# Editing a minibinder against YnaB

The target is the uncharacterized protein YnaB from Bacillus subtilis.

Target sequence: MEDATFHFKDPASPQEISDIEQKLGVTFPNDYKEFLLQHNGMEMFDGIEILSLEGIIEYNEVQDFPEGYVLIGYHFDGRYVIDTNKSKNGLGYMLYLDSIDDIEDAINLDSNFEIWFDMLVSLNGTKYWEVNPNLQEYYKLVSE

Starting binder: SPLTKEESIEKKKLFGRILNRLQEIVDSSNDVSEEEKVSLQKNLNKLKGMLPVSKDVKKFGRQLKRFLARVLLVFRKAGNKEAAKEIEELLAQ

Here is the predicted structure of the unmutated complex.
Amino acid sequence: MEDATFHFKDPASPQEISDIEQKLGVTFPNDYKEFLLQHNGMEMFDGIEILSLEGIIEYNEVQDFPEGYVLIGYHFDGRYVIDTNKSKNGLGYMLYLDSIDDIEDAINLDSNFEIWFDMLVSLNGTKYWEVNPNLQEYYKLVSE
Amino acid sequence: SPLTKEESIEKKKLFGRILNRLQEIVDSSNDVSEEEKVSLQKNLNKLKGMLPVSKDVKKFGRQLKRFLARVLLVFRKAGNKEAAKEIEELLAQ
Repeated sequence: MEDATFHFKDPASPQEISDIEQKLGVTFPNDYKEFLLQHNGMEMFDGIEILSLEGIIEYNEVQDFPEGYVLIGYHFDGRYVIDTNKSKNGLGYMLYLDSIDDIEDAINLDSNFEIWFDMLVSLNGTKYWEVNPNLQEYYKLVSE
Repeated sequence: SPLTKEESIEKKKLFGRILNRLQEIVDSSNDVSEEEKVSLQKNLNKLKGMLPVSKDVKKFGRQLKRFLARVLLVFRKAGNKEAAKEIEELLAQ
């Protein structure tokens, strides 16, 4: 952990992002797209991964999610999912899902990607929604 | 589409074999962190406990595939090409 807190990947192009949106039939939220334009995936702390666009295509194939839900990362075997239907309506769209659960069992983080990412980085990768509900409530309020 | 009783029994047998093989891969691994092995073992135990009492075999199959995909990513990142290839074969079943 000490010597490899973050592993940044090269940027995605706008065309690569658009191609994946078309393949998946979704529109990614703007703040998530801005992340991809800087880093096409990222590894951080121990066990946290934001998937590259290639990884999204491969690892979403087996999720069997309803339309509009996209796996974008792992936290060990936990899963981070974007609900693009919520993002289209300006709502907090990040979900956390246990390794094998269906989408109806997801924990709604009620935040966009940027807030979720900032919270994880600020708390050294801690699953803040499990440890301190007051922090989740605070960040939910500031993200609205 | 619904599975027959016979198809459900055969699917459960297949899933049991897959879980046993996954357990062997995890147990013999020296190239994943202890934190990762603990996480994988927790989910292996959960799936092993669910299998005998599962009434919806197709749902269990989807759950198993989600876990296999995570395990595949873990072993690819560790550089274990042999384990990754074997997990790909398990996914294809």

All structures and binding effects here are computed predictions, not measurements.

## Leu73 to glutamine

Glutamine in place of the binder's Leu73 is predicted to weaken binding greatly. The leucine, on helix 3, rests against target Glu49, Tyr59 and Tyr74, whereas the variant cannot be placed reliably. In this setting, nonpolar contact with the tyrosines seems important. The starting design remains the incumbent, the best so far.

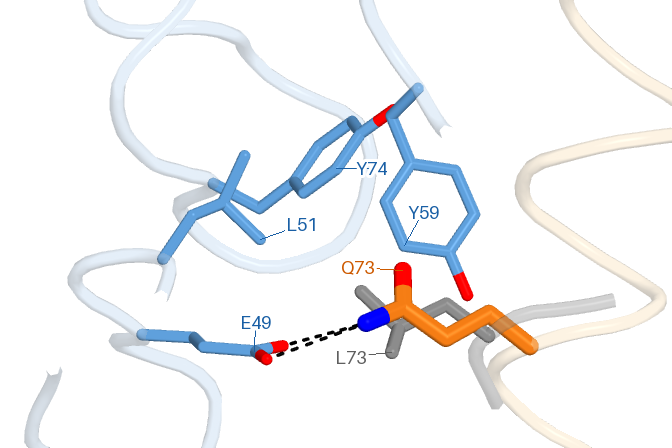
Glutamine in place of Leu73 near target Glu49, Leu51, Tyr59 and Tyr74, with the old side chain gray, the new orange and target residues blue. Dashes in these pictures mark polar contacts in a single prediction; the text goes by what most predictions agree on, which may be fewer bonds.

## Arg76 to asparagine

With asparagine in place of Arg76 on helix 3, predicted affinity decreases sharply, and the edit is dropped. The hydrogen bond to target Tyr59 survives, but the salt bridge to target Glu58 does not, suggesting that arginine's charge and reach matter.

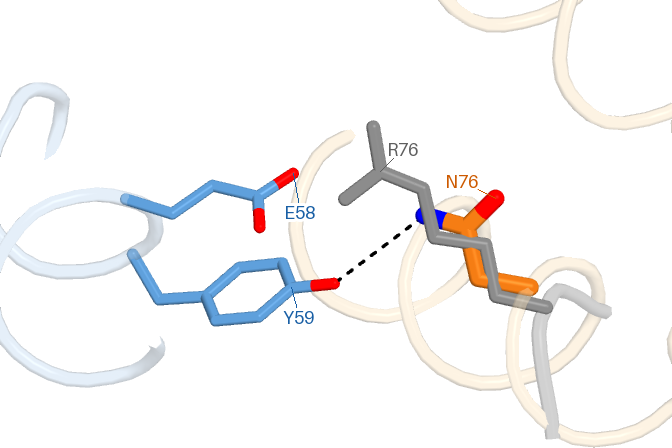
Asparagine in place of Arg76, beside target Glu58 and Tyr59.

## Glu35 to arginine, Ser39 to lysine

Arginine in place of Glu35 with lysine in place of Ser39 is predicted to be strongly deleterious. Both original helix 2 residues touch target Phe76; the glutamate lies near target Asp46, and the serine hydrogen-bonds to target Asp77. The variant has no dependable bound structure to show which edit is responsible, and neither is kept.

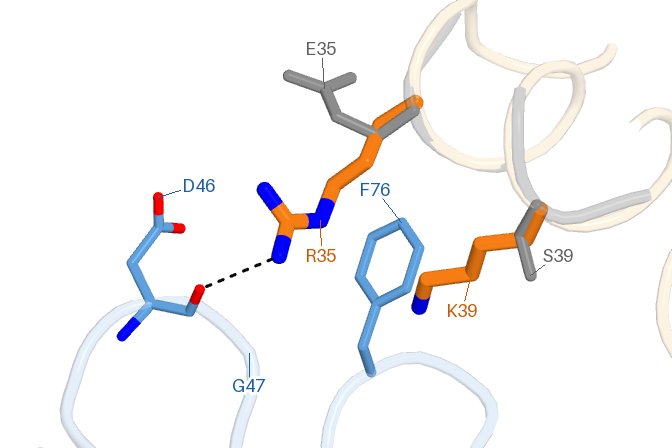
Arginine and lysine in place of Glu35 and Ser39 near target Asp46, Gly47 and Phe76, with the old binder overlaid on the new pose.

## Ser39 to isoleucine

Isoleucine in place of Ser39 is predicted to strengthen binding, and this variant becomes the incumbent. Isoleucine gives up the hydrogen bond to target Asp77 but lies against both that residue and Phe76. More nonpolar surface beside the aromatic ring plausibly repays the loss.

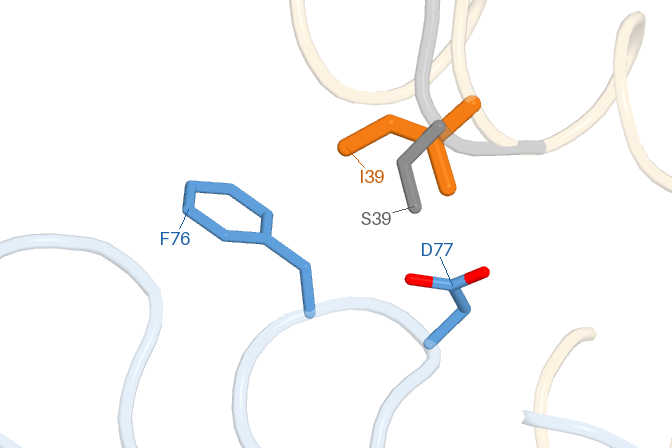
Isoleucine in place of Ser39, beside target Phe76 and Asp77.

## Glu35 to arginine, Gly49 to glutamate, Leu73 to glutamine

With arginine in place of Glu35, glutamate in place of Gly49 and glutamine in place of Leu73, predicted affinity falls steeply, so the incumbent stays. Arg35 forms a salt bridge with target Asp46, while binder position 49 makes no lasting contact before or after. Gln73 hydrogen-bonds to target Glu49 but leaves target Tyr74. The earlier single edit makes glutamine a suspect, though it is not isolated here.

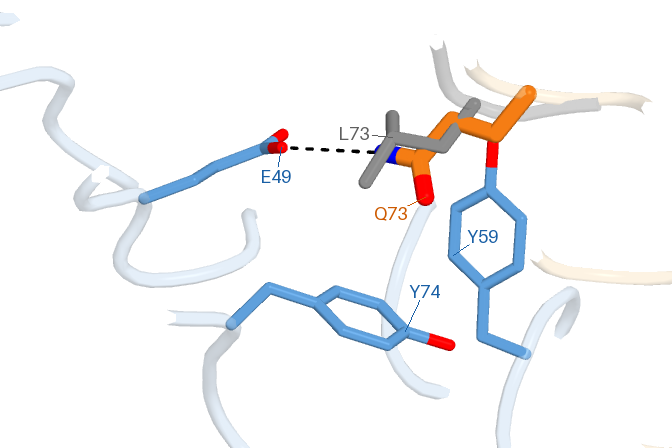
Glutamine in place of Leu73, beside target Glu49, Tyr59 and Tyr74.

## Leu47 to valine, Lys65 to tryptophan

Valine in place of Leu47 with tryptophan in place of Lys65 is predicted to weaken binding severely and is discarded. The original residues, on helices 2 and 3, only graze target Ile100 and Val62, respectively. These faint contacts do not explain why the variant finds no convincing binding position.

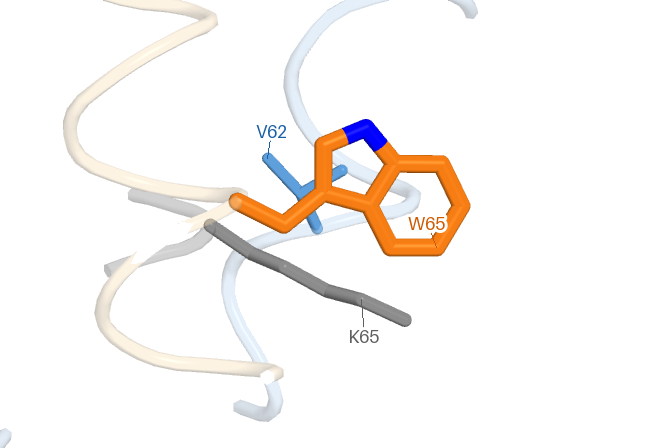
Tryptophan in place of Lys65, beside target Val62.

## Glu35 to methionine, Arg62 to asparagine

Methionine in place of Glu35 with asparagine in place of Arg62 is predicted to be deleterious, and the incumbent stands. Methionine preserves contact with target Phe76. On helix 3, asparagine reduces a salt bridge with target Asp64 to a hydrogen bond, and bridges to target Asp98 and Glu43 vanish elsewhere. Poorer charge pairing may account for the combined effect.

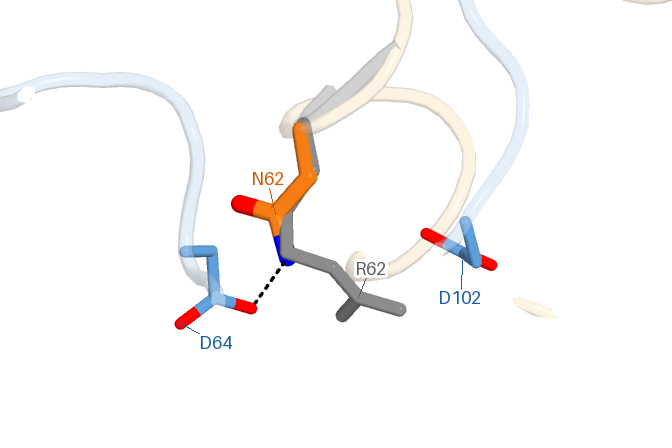
Asparagine in place of Arg62, beside target Asp64 and Asp102.

## Glu88 to lysine

With lysine in place of Glu88, predicted affinity increases, and the edit joins Ile39 in the incumbent. This helix 4 position, previously without a stable partner, now forms a salt bridge with target Glu58. Reversing the charge appears to extend the interface along an acidic surface.

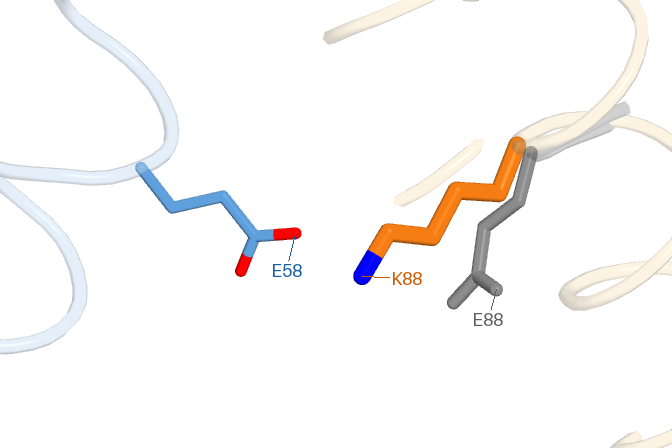
Lysine in place of Glu88, beside target Glu58.

## Glu35 to arginine, Ile39 to serine

Arginine in place of Glu35 with serine in place of Ile39 is predicted to be slightly beneficial, and both edits carry forward. Arginine keeps contact with target Phe76 and removes a negative charge near target Asp46, although binder Glu36 now approaches that aspartate. Serine restores the hydrogen bond to target Asp77. The two contributions cannot be separated.

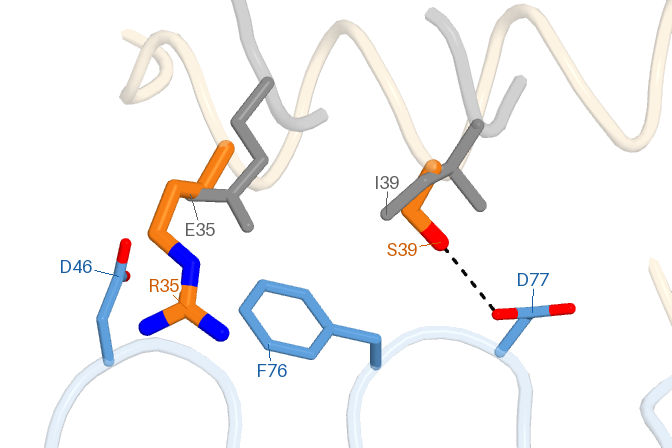
Serine and arginine in place of Ile39 and Glu35, beside target Asp46, Phe76 and Asp77.

## Leu72 to histidine

Histidine in place of Leu72 on helix 3 is predicted to be neutral and is not adopted. Both side chains lean on target Tyr59, and histidine adds a hydrogen bond to it. That bond may merely offset the cost of taking a polar group out of water.

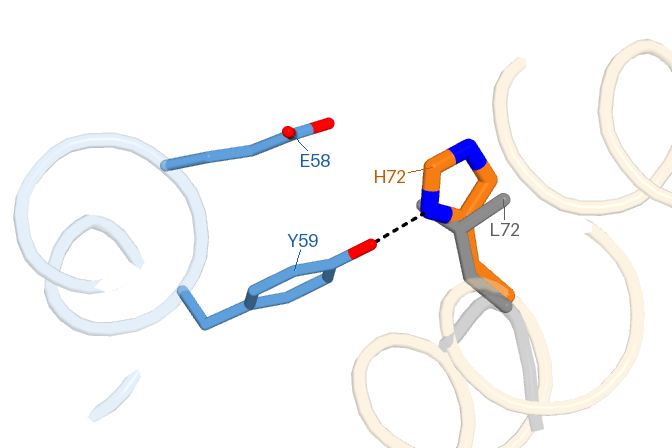
Histidine in place of Leu72, beside target Glu58 and Tyr59.

## Asn43 to glutamine, Arg70 to histidine, Arg76 to tryptophan

Glutamine in place of Asn43, histidine in place of Arg70 and tryptophan in place of Arg76 together decrease predicted affinity greatly, and none is kept. On helix 2, Gln43 shifts a hydrogen bond from target Asp77 to Asp98. On helix 3, His70 still meets target Tyr74 and Phe76 but lacks the salt bridge to target Glu49, while Trp76 loses hold of target Glu58 and Tyr59. That last loss resembles the asparagine edit there and probably contributes.

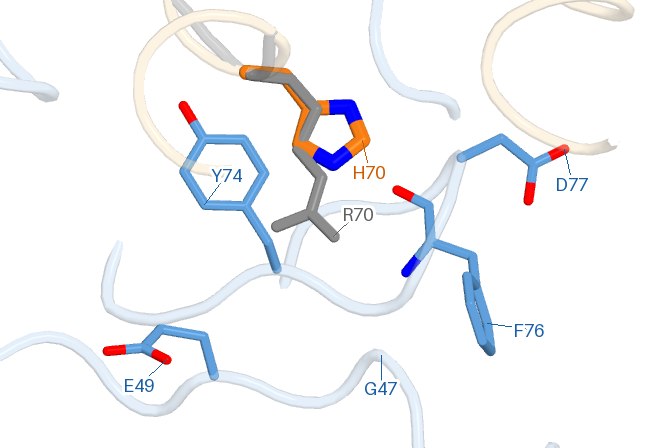
Histidine in place of Arg70, beside target Gly47, Glu49, Tyr74, Phe76 and Asp77.

## Lys59 to asparagine, Arg70 to tyrosine, Leu73 to glutamine

Asparagine in place of Lys59, tyrosine in place of Arg70 and glutamine in place of Leu73 are together predicted to strengthen binding, giving a new incumbent. Binder position 59 only brushes target Asp102 either way. Tyr70 lies against target Tyr74, Phe76 and Asp77 without arginine's bridge to target Glu49. Gln73 hydrogen-bonds to that glutamate and touches target Tyr59 and Tyr74.

Both earlier Gln73 variants retain Arg70. Perhaps tyrosine frees the glutamate for glutamine, or supplies enough nonpolar contact to make leucine dispensable, but no single edit can take the credit.

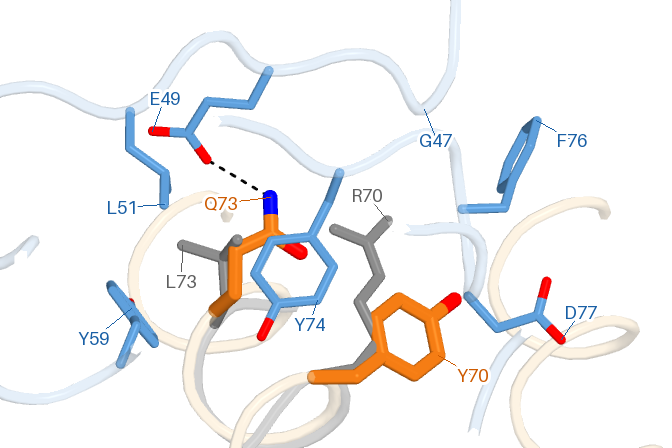
Tyrosine and glutamine in place of Arg70 and Leu73, beside target Gly47, Glu49, Leu51, Tyr59, Tyr74, Phe76 and Asp77.

## Gln73 to leucine

Leucine in place of Gln73 leaves predicted affinity about the same, so glutamine stays. Contact with target Tyr59 and Tyr74 persists without the hydrogen bond to target Glu49. The preceding gain therefore probably owes more to the other edits, with Tyr70 the likelier source given its contacts.

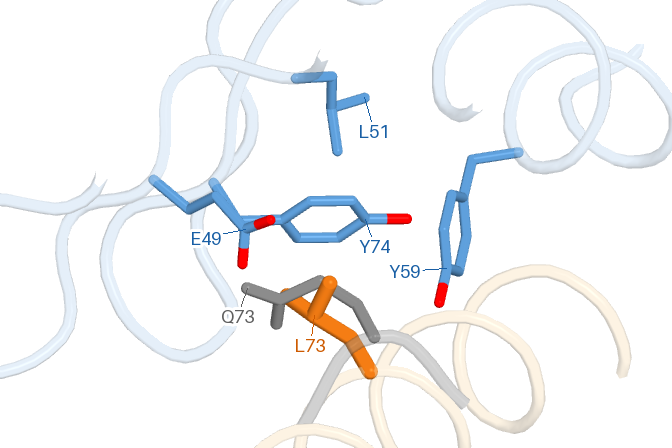
Leucine in place of Gln73, beside target Glu49, Leu51, Tyr59 and Tyr74.

## Ser8 to alanine, Ser33 to glutamate, Tyr70 to valine

Alanine in place of Ser8, glutamate in place of Ser33 and valine in place of Tyr70 are jointly predicted to weaken binding and are set aside. Position 8, on helix 1, does not engage the target. In the binder's loop, Glu33 trades a hydrogen bond to target Asp46 for likely repulsion. Val70 gains target Ser99 but loses target Phe76, as do binder Arg35 and Ser39. Either interface edit could be responsible.

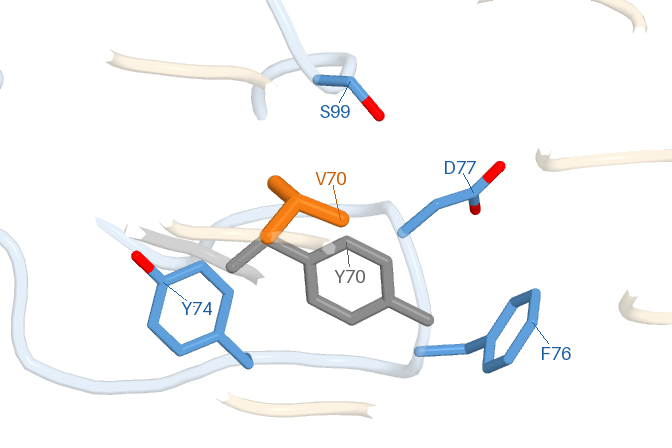
Valine in place of Tyr70, beside target Tyr74, Phe76, Asp77 and Ser99.

## Ser39 to threonine

Threonine in place of Ser39 is predicted to be neutral, leaving the incumbent unchanged. Serine touches target Phe76 and hydrogen-bonds to the backbone of target Asp77, whereas threonine simply rests against the aspartate. As with isoleucine, a hydrogen bond here seems optional.

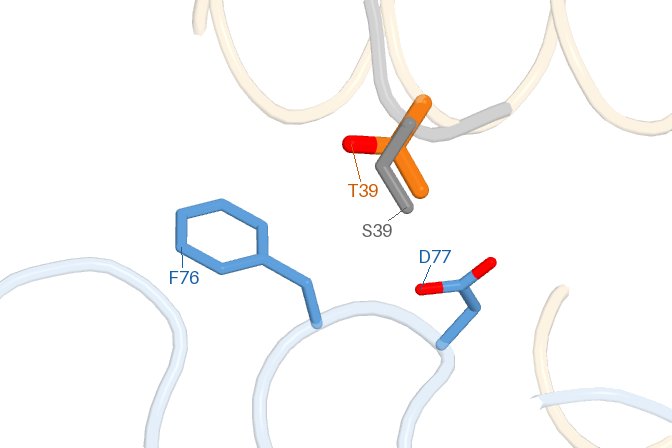
Threonine in place of Ser39, beside target Phe76 and Asp77.

## Gln73 to lysine

With lysine in place of Gln73, predicted affinity decreases, and glutamine is retained. Lysine keeps contact with target Tyr59 and Tyr74 and turns the hydrogen bond with target Glu49 into a salt bridge, so its own contacts do not explain the decline. Holding a charge partly away from water may be costly, and binder Ser33 and Ser39 also lose their hydrogen bonds to the target.

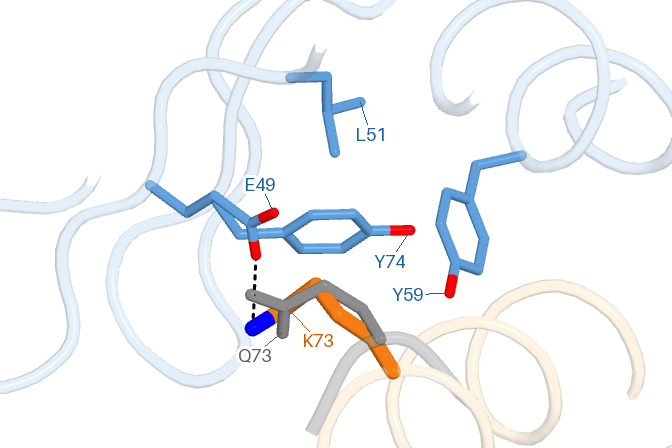
Lysine in place of Gln73, beside target Glu49, Leu51, Tyr59 and Tyr74.

## The retained edits: Arg35, Asn59, Tyr70, Gln73 and Lys88

The best design overall is the last incumbent. It is predicted to bind far more strongly than the start, with a confidently modelled interface.

Final binder: SPLTKEESIEKKKLFGRILNRLQEIVDSSNDVSEREKVSLQKNLNKLKGMLPVSKDVKNFGRQLKRFLAYVLQVFRKAGNKEAAKEIKELLAQ

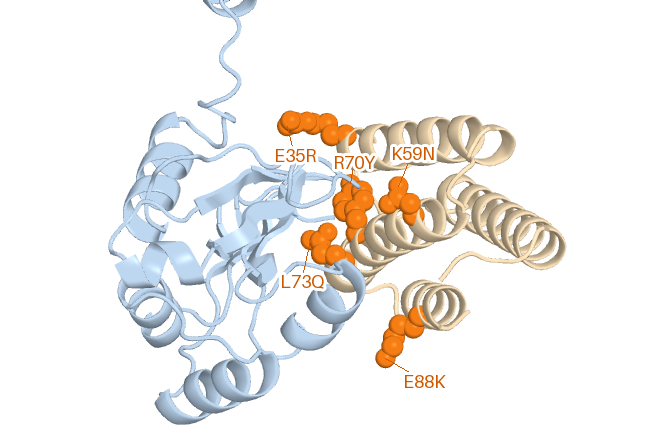
The final complex, with the target pale blue, the binder pale orange and side chains that differ from the start as orange spheres.

The predictions favor a binder whose helices 2 and 3 cover YnaB's aromatic residues while long, positive side chains meet the surrounding acids. Binder Arg76 and Lys88, both paired with target Glu58, have the clearest support from single edits. Binder Arg35, Lys42, Arg62 and Arg66 pair with target Asp46, Asp77, Asp64 and Asp102, respectively. Binder Lys46, Met50, Gln63 and Arg66 surround target Ile100, though no edit tests them.

Against target Tyr59, Tyr74 and Phe76, the predictions favor tyrosine at binder position 70, accompanied by glutamine or leucine at 73. Position 72 accepts leucine or histidine. Position 39 accepts serine or threonine, and isoleucine is favored alongside binder Glu35.

They argue against replacing Arg76, putting lysine at 73, or using glutamine at 73 while Arg70 remains. Lysine at 39, glutamate at 33, asparagine at 62, histidine or valine at 70, and Val47 with Trp65 also merit caution, although each appears only in a combined variant.